Reading a minibinder's interface with a DUF86 protein, swap by swap

The surface this binder covers is mostly helical, a stretch of leucines, isoleucines and aromatic rings dotted with charged side chains. It belongs to a DUF86 domain-containing protein from Bacteroidota, and a 75-residue minibinder lays its first and third helices across it.

The target sequence: MQHSVEMYLLDISNSIDSIFEYLGEERNFKFYESNKLLRRAVERELEIIGEATNRIIKINPNIDISDSRRIVDLRNWVIHAYNNVDNVII

The starting binder: DRYLAYVLGGIAALYDLIENGEDATPEIRRKIDEVEAEPPDSEDASRKRLVYIILQKLLELVKVFQEIFFGRRRQ

Modelled complex:
Amino acid sequence: MQHSVEMYLLDISNSIDSIFEYLGEERNFKFYESNKLLRRAVERELEIIGEATNRIIKINPNIDISDSRRIVDLRNWVIHAYNNVDNVII
Amino acid sequence: DRYLAYVLGGIAALYDLIENGEDATPEIRRKIDEVEAEPPDSEDASRKRLVYIILQKLLELVKVFQEIFFGRRRQ
Repeated sequence: MQHSVEMYLLDISNSIDSIFEYLGEERNFKFYESNKLLRRAVERELEIIGEATNRIIKINPNIDISDSRRIVDLRNWVIHAYNNVDNVII
Repeated sequence: DRYLAYVLGGIAALYDLIENGEDATPEIRRKIDEVEAEPPDSEDASRKRLVYIILQKLLELVKVFQEIFFGRRRQ
């Protein structure tokens, strides 16, 4: 019960907040691209969001999402985003 | 559970922006509107609120990512 859907939703919310904190007020791609620590931190939070999402899906495998293909893509997205972020940003 | 479907749809839209540059704002806005239109539900009030908060954060995050990674929205 301590690992409920609500806990995973909170993990998602907290990771979004962390991304905002890491980015701060800077909105410049060149700054983001040149700051490896920032890129890795944002990528890690996106991975946390993806994993929490996958766990919610495992708890509720019958969720009626109009984009059921997207559920599969979300799991693959965690893997691909980690491997491709340095190469795919832009 | 429909609230989970709303938030999972919003997360999928975020990842679609990241992967394909698709403007996720309309889809996430629609999910927010759908949550707001839901009748009162005392059994799921806390989940509804948390889903609503997450969707609003996702909308803001999408706007920030669009500004950083796509600079202009010519699409």

All structures and binding effects here are computed, not measured. Each design makes two swaps in the binder and is compared with the baseline, the best design so far, which at first is the starting binder.

Problem: Binder Ile11 packs against target Ile12 and Leu74, while binder Arg47 touches target Val5 and forms a salt bridge with Glu6. Is it true that Ile11Val with Arg47Thr would leave predicted binding unaffected?

Solution: Yes, essentially, so the baseline stays. Val11 shifts to target Ile49 and Thr53, and Thr47 hardly reaches the target. The salt bridge may be dispensable.

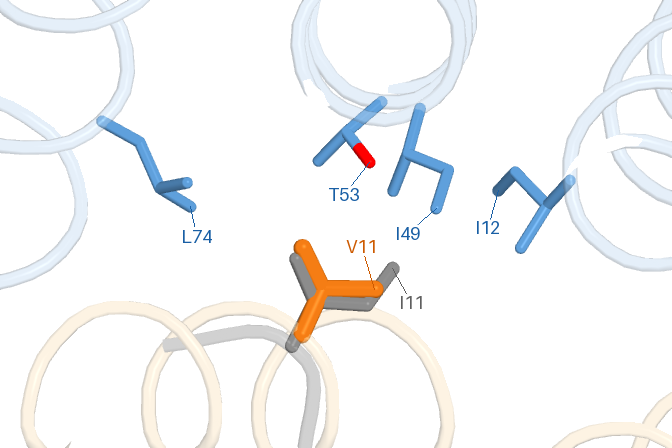
Ile11Val near target Ile12, Ile49, Thr53 and Leu74, with the old side chain gray, the new one orange and target residues blue. Each close-up shows one of several predicted models, with close polar atoms joined by dashes; the description keeps to bonds found in a majority of the models.

Problem: Binder Lys57 hydrogen-bonds to target Ser13, packs on Ile16 and pairs with Asp17. Binder Ile68 rests on target Leu23, Arg27 and Phe29. Do Lys57Asn and Ile68Gln leave predicted binding better or worse?

Solution: Worse, and both are dropped. The new side chains only graze the target. Asparagine lacks lysine's reach and charge, and glutamine is a polar substitute on a greasy patch, so either could be responsible.

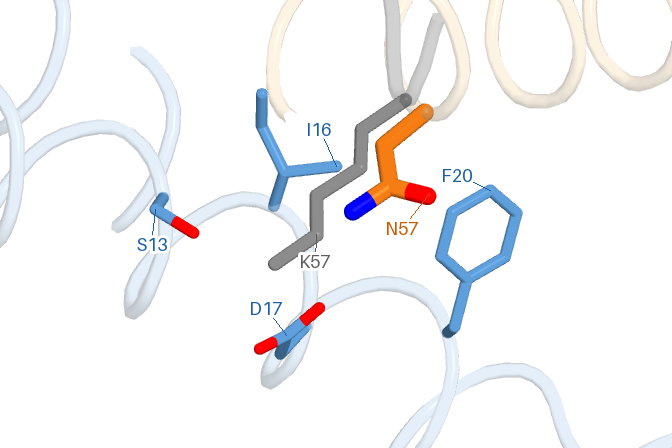
Lys57Asn near target Ser13, Ile16, Asp17 and Phe20.

Problem: Binder Leu4 nestles among target Val5, Leu9, Ile56, Asn60 and Ile63. Binder Tyr15 lies on target Leu74 and Trp77 and hydrogen-bonds to the backbone of Leu46. Gain, loss or no change from Leu4Ile with Tyr15Arg?

Solution: No change is predicted. Ile4 keeps only target Val5, while Arg15 retains tyrosine's packing partners and bonds to the backbone of target Asp73. Fresh contacts elsewhere, including binder Glu19 to target Asn84, may offset the lost packing.

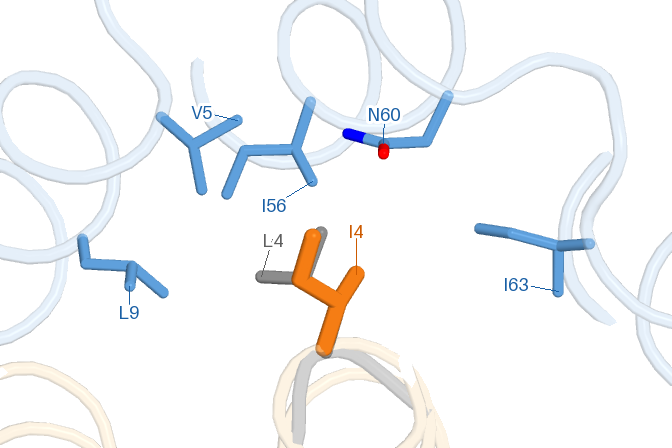
Leu4Ile near target Val5, Leu9, Ile56, Asn60 and Ile63.

Problem: Binder Ala12 touches target Arg70, and binder Glu19 leans on target Trp77. Might a variant with Ala12Asn and Glu19Tyr be expected to bind more poorly?

Solution: No, it should bind similarly. Asn12 meets target Ile71 and Leu74, and Tyr19 covers target Trp77 and Ala81. Binder Tyr15 loses its hold on that tryptophan, so one contact may simply replace another.

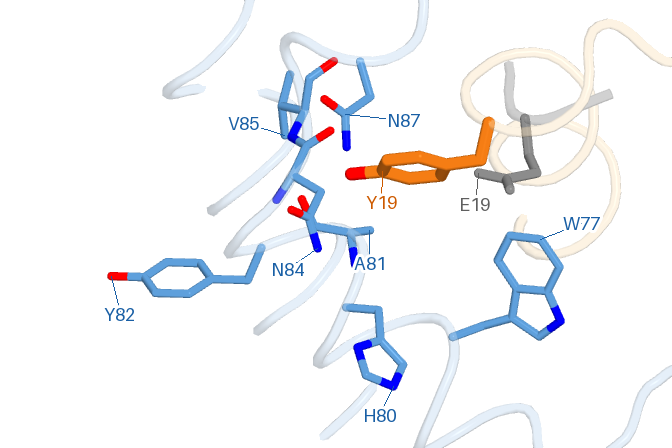
Glu19Tyr near target Trp77, His80, Ala81 and Tyr82.

Problem: Binder Ala5 only brushes target Ile63, Asp64 and Ile65, and Arg47 has its bridge to target Glu6. Would Ala5Leu with Arg47Lys leave predicted binding unaffected?

Solution: Yes, more or less. Leu5 reaches target Ile63, while Lys47 keeps the positive charge but scarcely meets Glu6. Again the bridge seems to matter little.

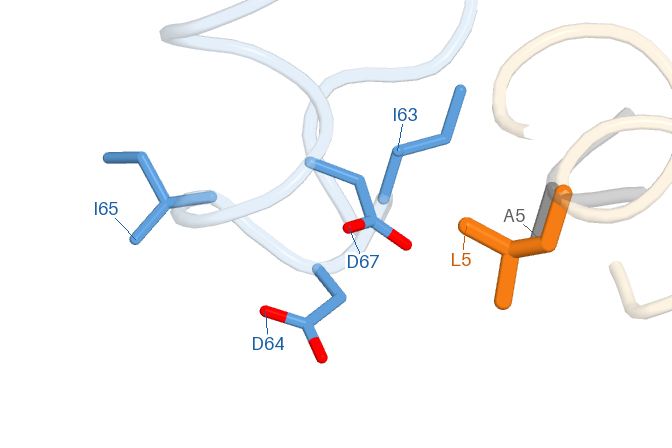
Ala5Leu near target Ile63, Asp64, Ile65 and Asp67.

Problem: Binder Leu8 sits against target Ile63 and Ile65, and Arg47 against target Val5 and Glu6. Is the binder better or worse off with Leu8Ile and Arg47Ile?

Solution: Neither, as modelled binding looks about equal. Ile8 adds target Thr53 and Ile57 to leucine's partners, and Ile47 touches Glu6 without a charge pair. More neighbours need not mean a better interface.

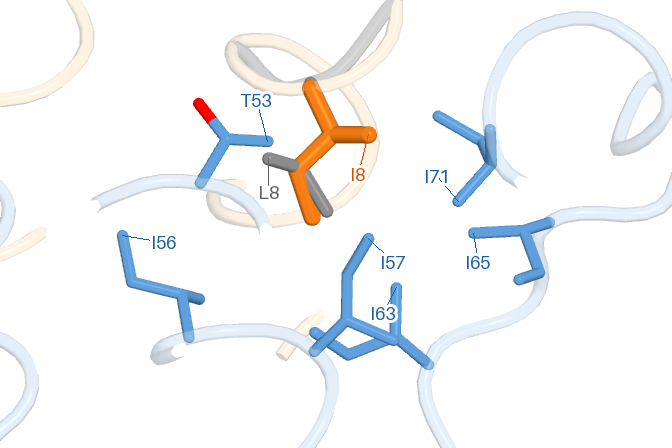
Leu8Ile near target Thr53, Ile57, Ile63 and Ile65.

Problem: Binder Leu8 contacts target Ile63 and Ile65, and binder Leu50 covers target Leu9 and Leu10. Do Leu8Thr and Leu50Val bring a gain, a loss or no change?

Solution: The prediction is no change. Thr8 trades its isoleucine partners for target Thr53, and Val50 keeps only Leu9. Binder Val7 picks up target Leu9 too, which may cushion the shrinkage.

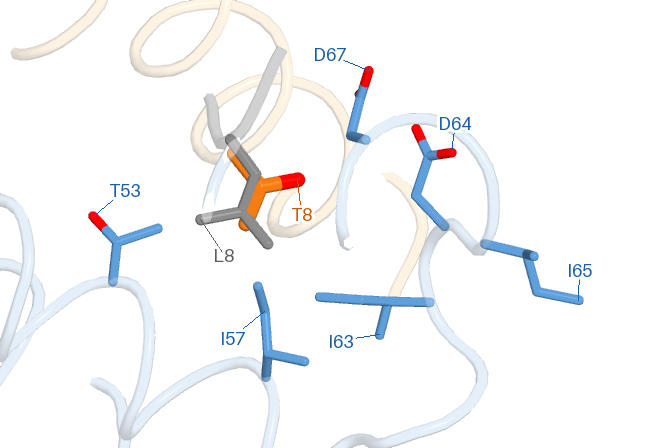
Leu8Thr near target Thr53, Ile57, Ile63 and Ile65.

Problem: Binder Ala5 skims the target loop around Ile63, and Arg47 reaches target Val5 and Glu6. Should we expect poorer binding from Ala5Phe with Arg47Pro?

Solution: No, similar binding is expected. Phe5 spreads over target Ile63, Asp64 and Asp67, and Pro47 touches target Met1. Proline often disrupts helices, so its acceptance suggests this spot asks little of its side chain.

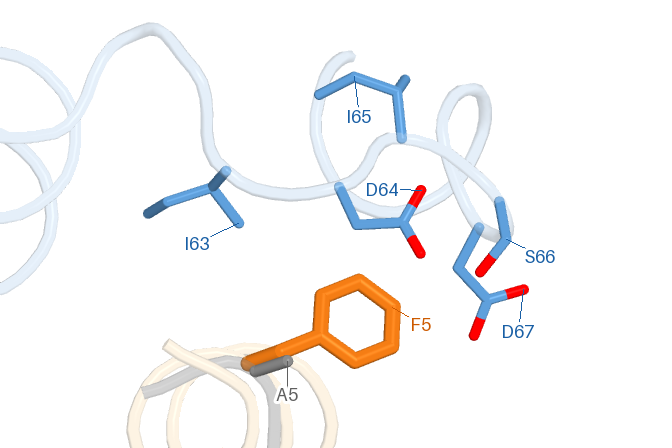
Ala5Phe near target Ile63, Asp64, Ile65 and Asp67.

Problem: Binder Tyr15 packs on target Leu74 and Trp77 and bonds to the Leu46 backbone, while Arg47 pairs with target Glu6. Is it true that Tyr15Val with Arg47Ile would leave predicted binding as it is?

Solution: Yes, essentially. Val15 loses the hydrogen bond but keeps both packing partners, so the ring appears optional. Ile47 rests on target Glu6, which gains a hydrogen bond from binder Ser46.

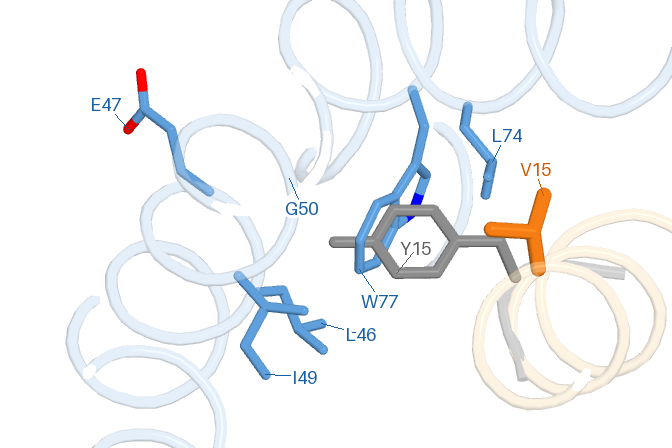
Tyr15Val near target Leu46, Leu74 and Trp77.

Problem: Binder Ile18 packs against target Leu46 and Trp77, and Arg47 against target Val5 and Glu6. Better or worse with Ile18Lys and Arg47Ile?

Solution: Predicted binding is worse, so the pair is discarded. Lys18 leaves both hydrophobic partners for target Ala81, and Ile47 again touches Glu6. Since Arg47Ile appeared in two neutral designs, the likelier cause is a charge placed on a nonpolar patch.

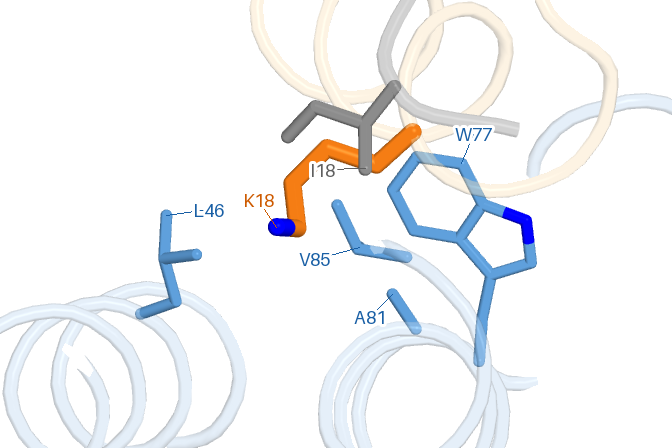
Ile18Lys near target Leu46, Trp77, Ala81 and Val85.

Problem: Binder Glu60 lies on target Phe20, and binder Phe65 on target Ile19 and Leu23. Gain, loss or no change from Glu60Ile with Phe65Trp?

Solution: No change in the prediction, and the starting binder remains the baseline. Ile60 keeps target Phe20, while Trp65 moves to target Val42, plausibly exchanging one hydrophobic contact for another.

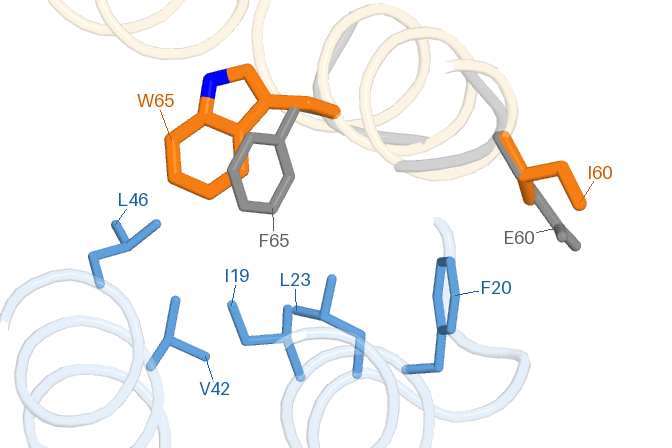
Phe65Trp and Glu60Ile near target Ile19, Phe20, Leu23 and Val42.

Problem: Binder Tyr15 engages target Leu46, Leu74 and Trp77, and Arg47 is bridged to target Glu6. Might Tyr15Val with Arg47Glu be expected to bind more poorly?

Solution: No, it should bind better, and it becomes the baseline. Val15 packs on target Trp77 and Glu47 on target Met1. Binder Val7, Leu8 and Glu19 gain target Leu9, Ile57 and Val88, respectively. Val15 was neutral alongside Ile47, so glutamate seems to matter in this pairing, though the contacts do not explain why.

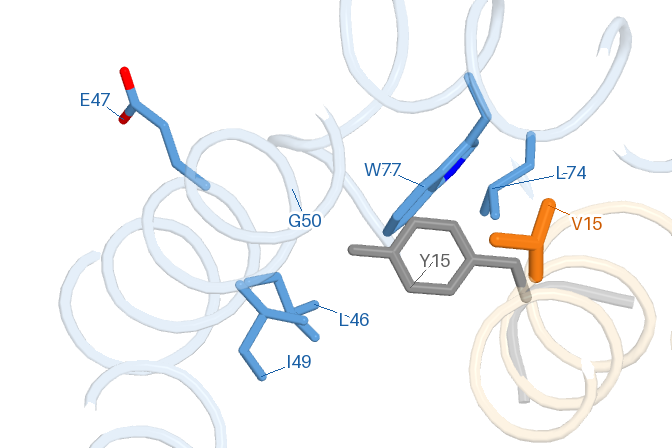
Tyr15Val near target Leu46, Ile49, Leu74 and Trp77.

Problem: In this baseline, binder Ala12 grazes target Arg70 and Leu74, and binder Ile18 packs on target Leu46 and Val88. Would Ala12Lys with Ile18Leu leave predicted binding unaffected?

Solution: No, it rises, and both swaps join the baseline. The binder shifts on the target, with Leu18 settling on target Trp77, Val78 and Ala81. Lys12 packs on target Ile71, although it sits near the like-charged Arg70. Binder Leu14 gains target Leu74, and Val15 gains target Arg70 and Ile71. Better seating of the first helix may explain the gain, but neither swap can claim it alone.

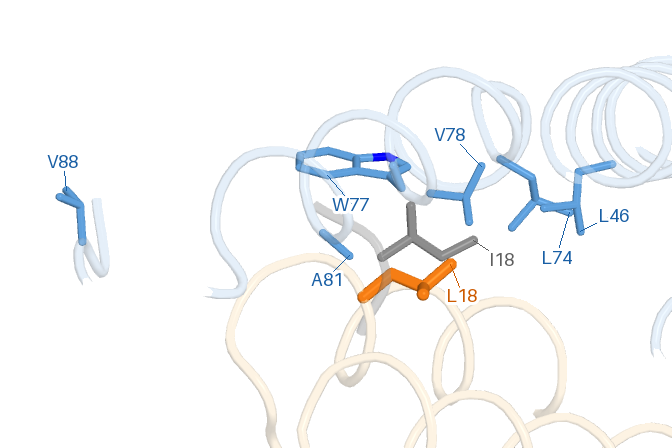
Ile18Leu near target Leu46, Trp77, Val78, Ala81 and Val88.

Problem: Binder Leu18 now rests on target Trp77, Val78 and Ala81, and binder Val64 touches target Arg27. Do Leu18Asp and Val64Gln leave predicted binding better or worse?

Solution: Worse, so the baseline holds. Gln64 adds target Phe20 and a hydrogen bond to Arg27, but Asp18 loses Val78, and binder Ile11 and Leu14 let go of target Leu74. A charge at position 18 is again the suspect.

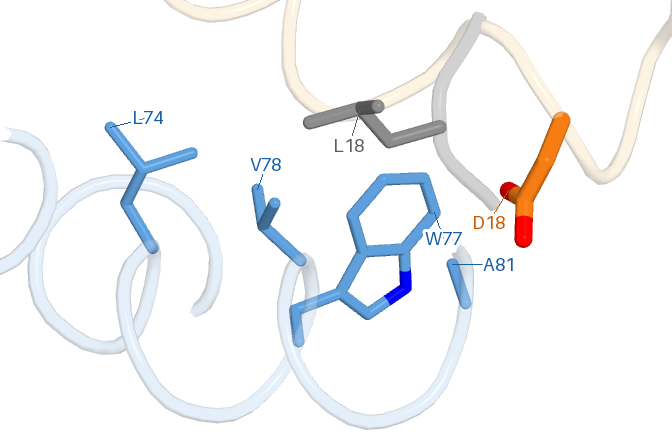
Leu18Asp near target Leu74, Trp77, Val78 and Ala81.

Problem: Binder Lys57 holds target Ser13, Ile16 and Asp17, and binder Leu61 packs on target Ile16, Ile19 and Phe20. Gain, loss or no change from Lys57Asn with Leu61Val?

Solution: A large predicted loss, and neither is kept. Asn57 hydrogen-bonds to target Asp17 but gives up the salt bridge, and both shorter side chains lose Ile16. Binder Leu8 and Ile11 also shed contacts, suggesting that this patch helps position the whole binder.

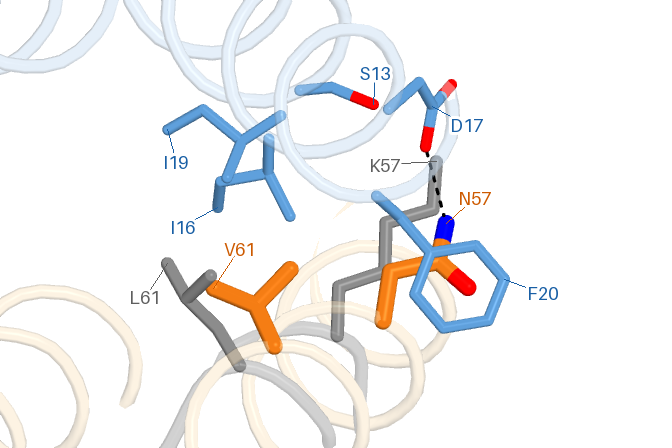
Leu61Val and Lys57Asn near target Ser13, Ile16, Asp17, Ile19 and Phe20.

Problem: Binder Leu50 covers target Leu9 and Leu10. Binder Phe69 is surrounded by target Phe29, Tyr32, Val78, Ala81, Tyr82 and Val85. Is poorer binding expected from Leu50Ile with Phe69Asn?

Solution: Yes, far poorer binding is expected, and the baseline stands. Ile50 touches target Glu6 and Leu9, whereas Asn69 merely grazes Phe29. An earlier design tolerated valine at position 50, so emptying the aromatic pocket is the more probable cause.

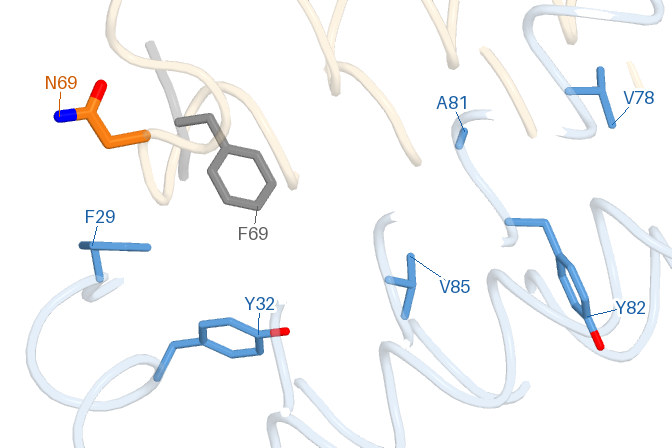
Phe69Asn near target Phe29, Tyr32, Val78, Ala81, Tyr82 and Val85.

Problem: Binder Asp1 barely reaches target Asn60, and Leu18 packs on target Trp77, Val78 and Ala81. Is it true that Asp1Tyr with Leu18Glu would leave predicted binding unaffected?

Solution: No, it drops sharply, and the pair is rejected. Tyr1 stays on the fringe. Glu18 keeps target Trp77 and hydrogen-bonds to His80 but leaves Val78 and Ala81, while binder Val15 and Glu19 slip off Trp77. The new bond probably cannot repay the lost hydrophobic packing.

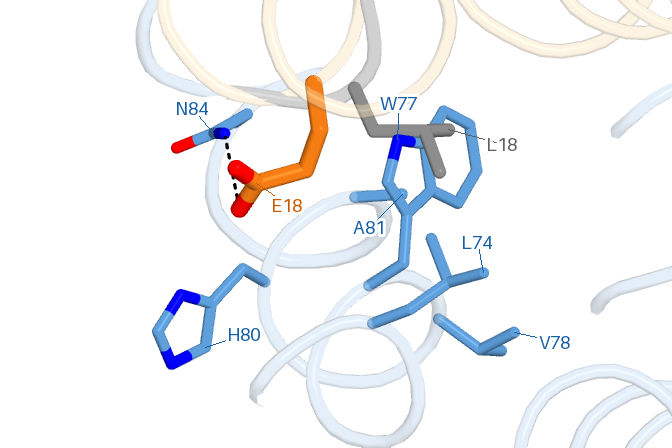
Leu18Glu near target Trp77, Val78, His80 and Ala81.

The best design overall carries Ala12Lys, Tyr15Val, Ile18Leu and Arg47Glu. It is predicted to bind far better than the starting binder, with a confidently modelled interface.

Its sequence: DRYLAYVLGGIKALVDLLENGEDATPEIRRKIDEVEAEPPDSEDASEKRLVYIILQKLLELVKVFQEIFFGRRRQ

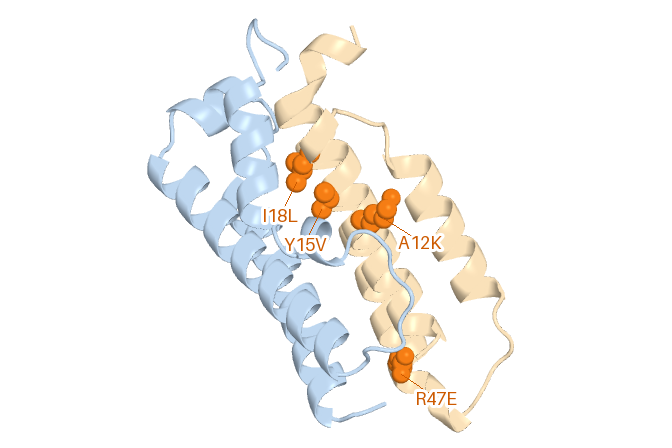
The final complex, with the target pale blue, the binder pale orange and the side chains that differ from the start as orange spheres.

The predictions favor a binder that covers this target's hydrophobic patches with both helices. On the first, they favor leucine at position 18 against target Trp77, Val78 and Ala81, supported by Ile11, Leu14 and Val15 around target Leu74. Binder Asp16 and Glu19 form salt bridges with target Arg70. On the third helix, they favor a long, positive Lys57 beside target Ser13 and Asp17, Leu61 over target Ile16, Ile19 and Phe20, a nonpolar Ile68 by target Leu23 and Phe29, and an aromatic Phe69 in the pocket lined by target Phe29, Tyr32 and Tyr82.

Binder positions 5, 8 and 47 look permissive, although the best design has glutamate at 47. The changes to avoid are a charge of either sign at position 18 and shorter or more polar replacements at 57, 61, 68 and 69. Because every swap came with a partner, these preferences are inferences from pairs.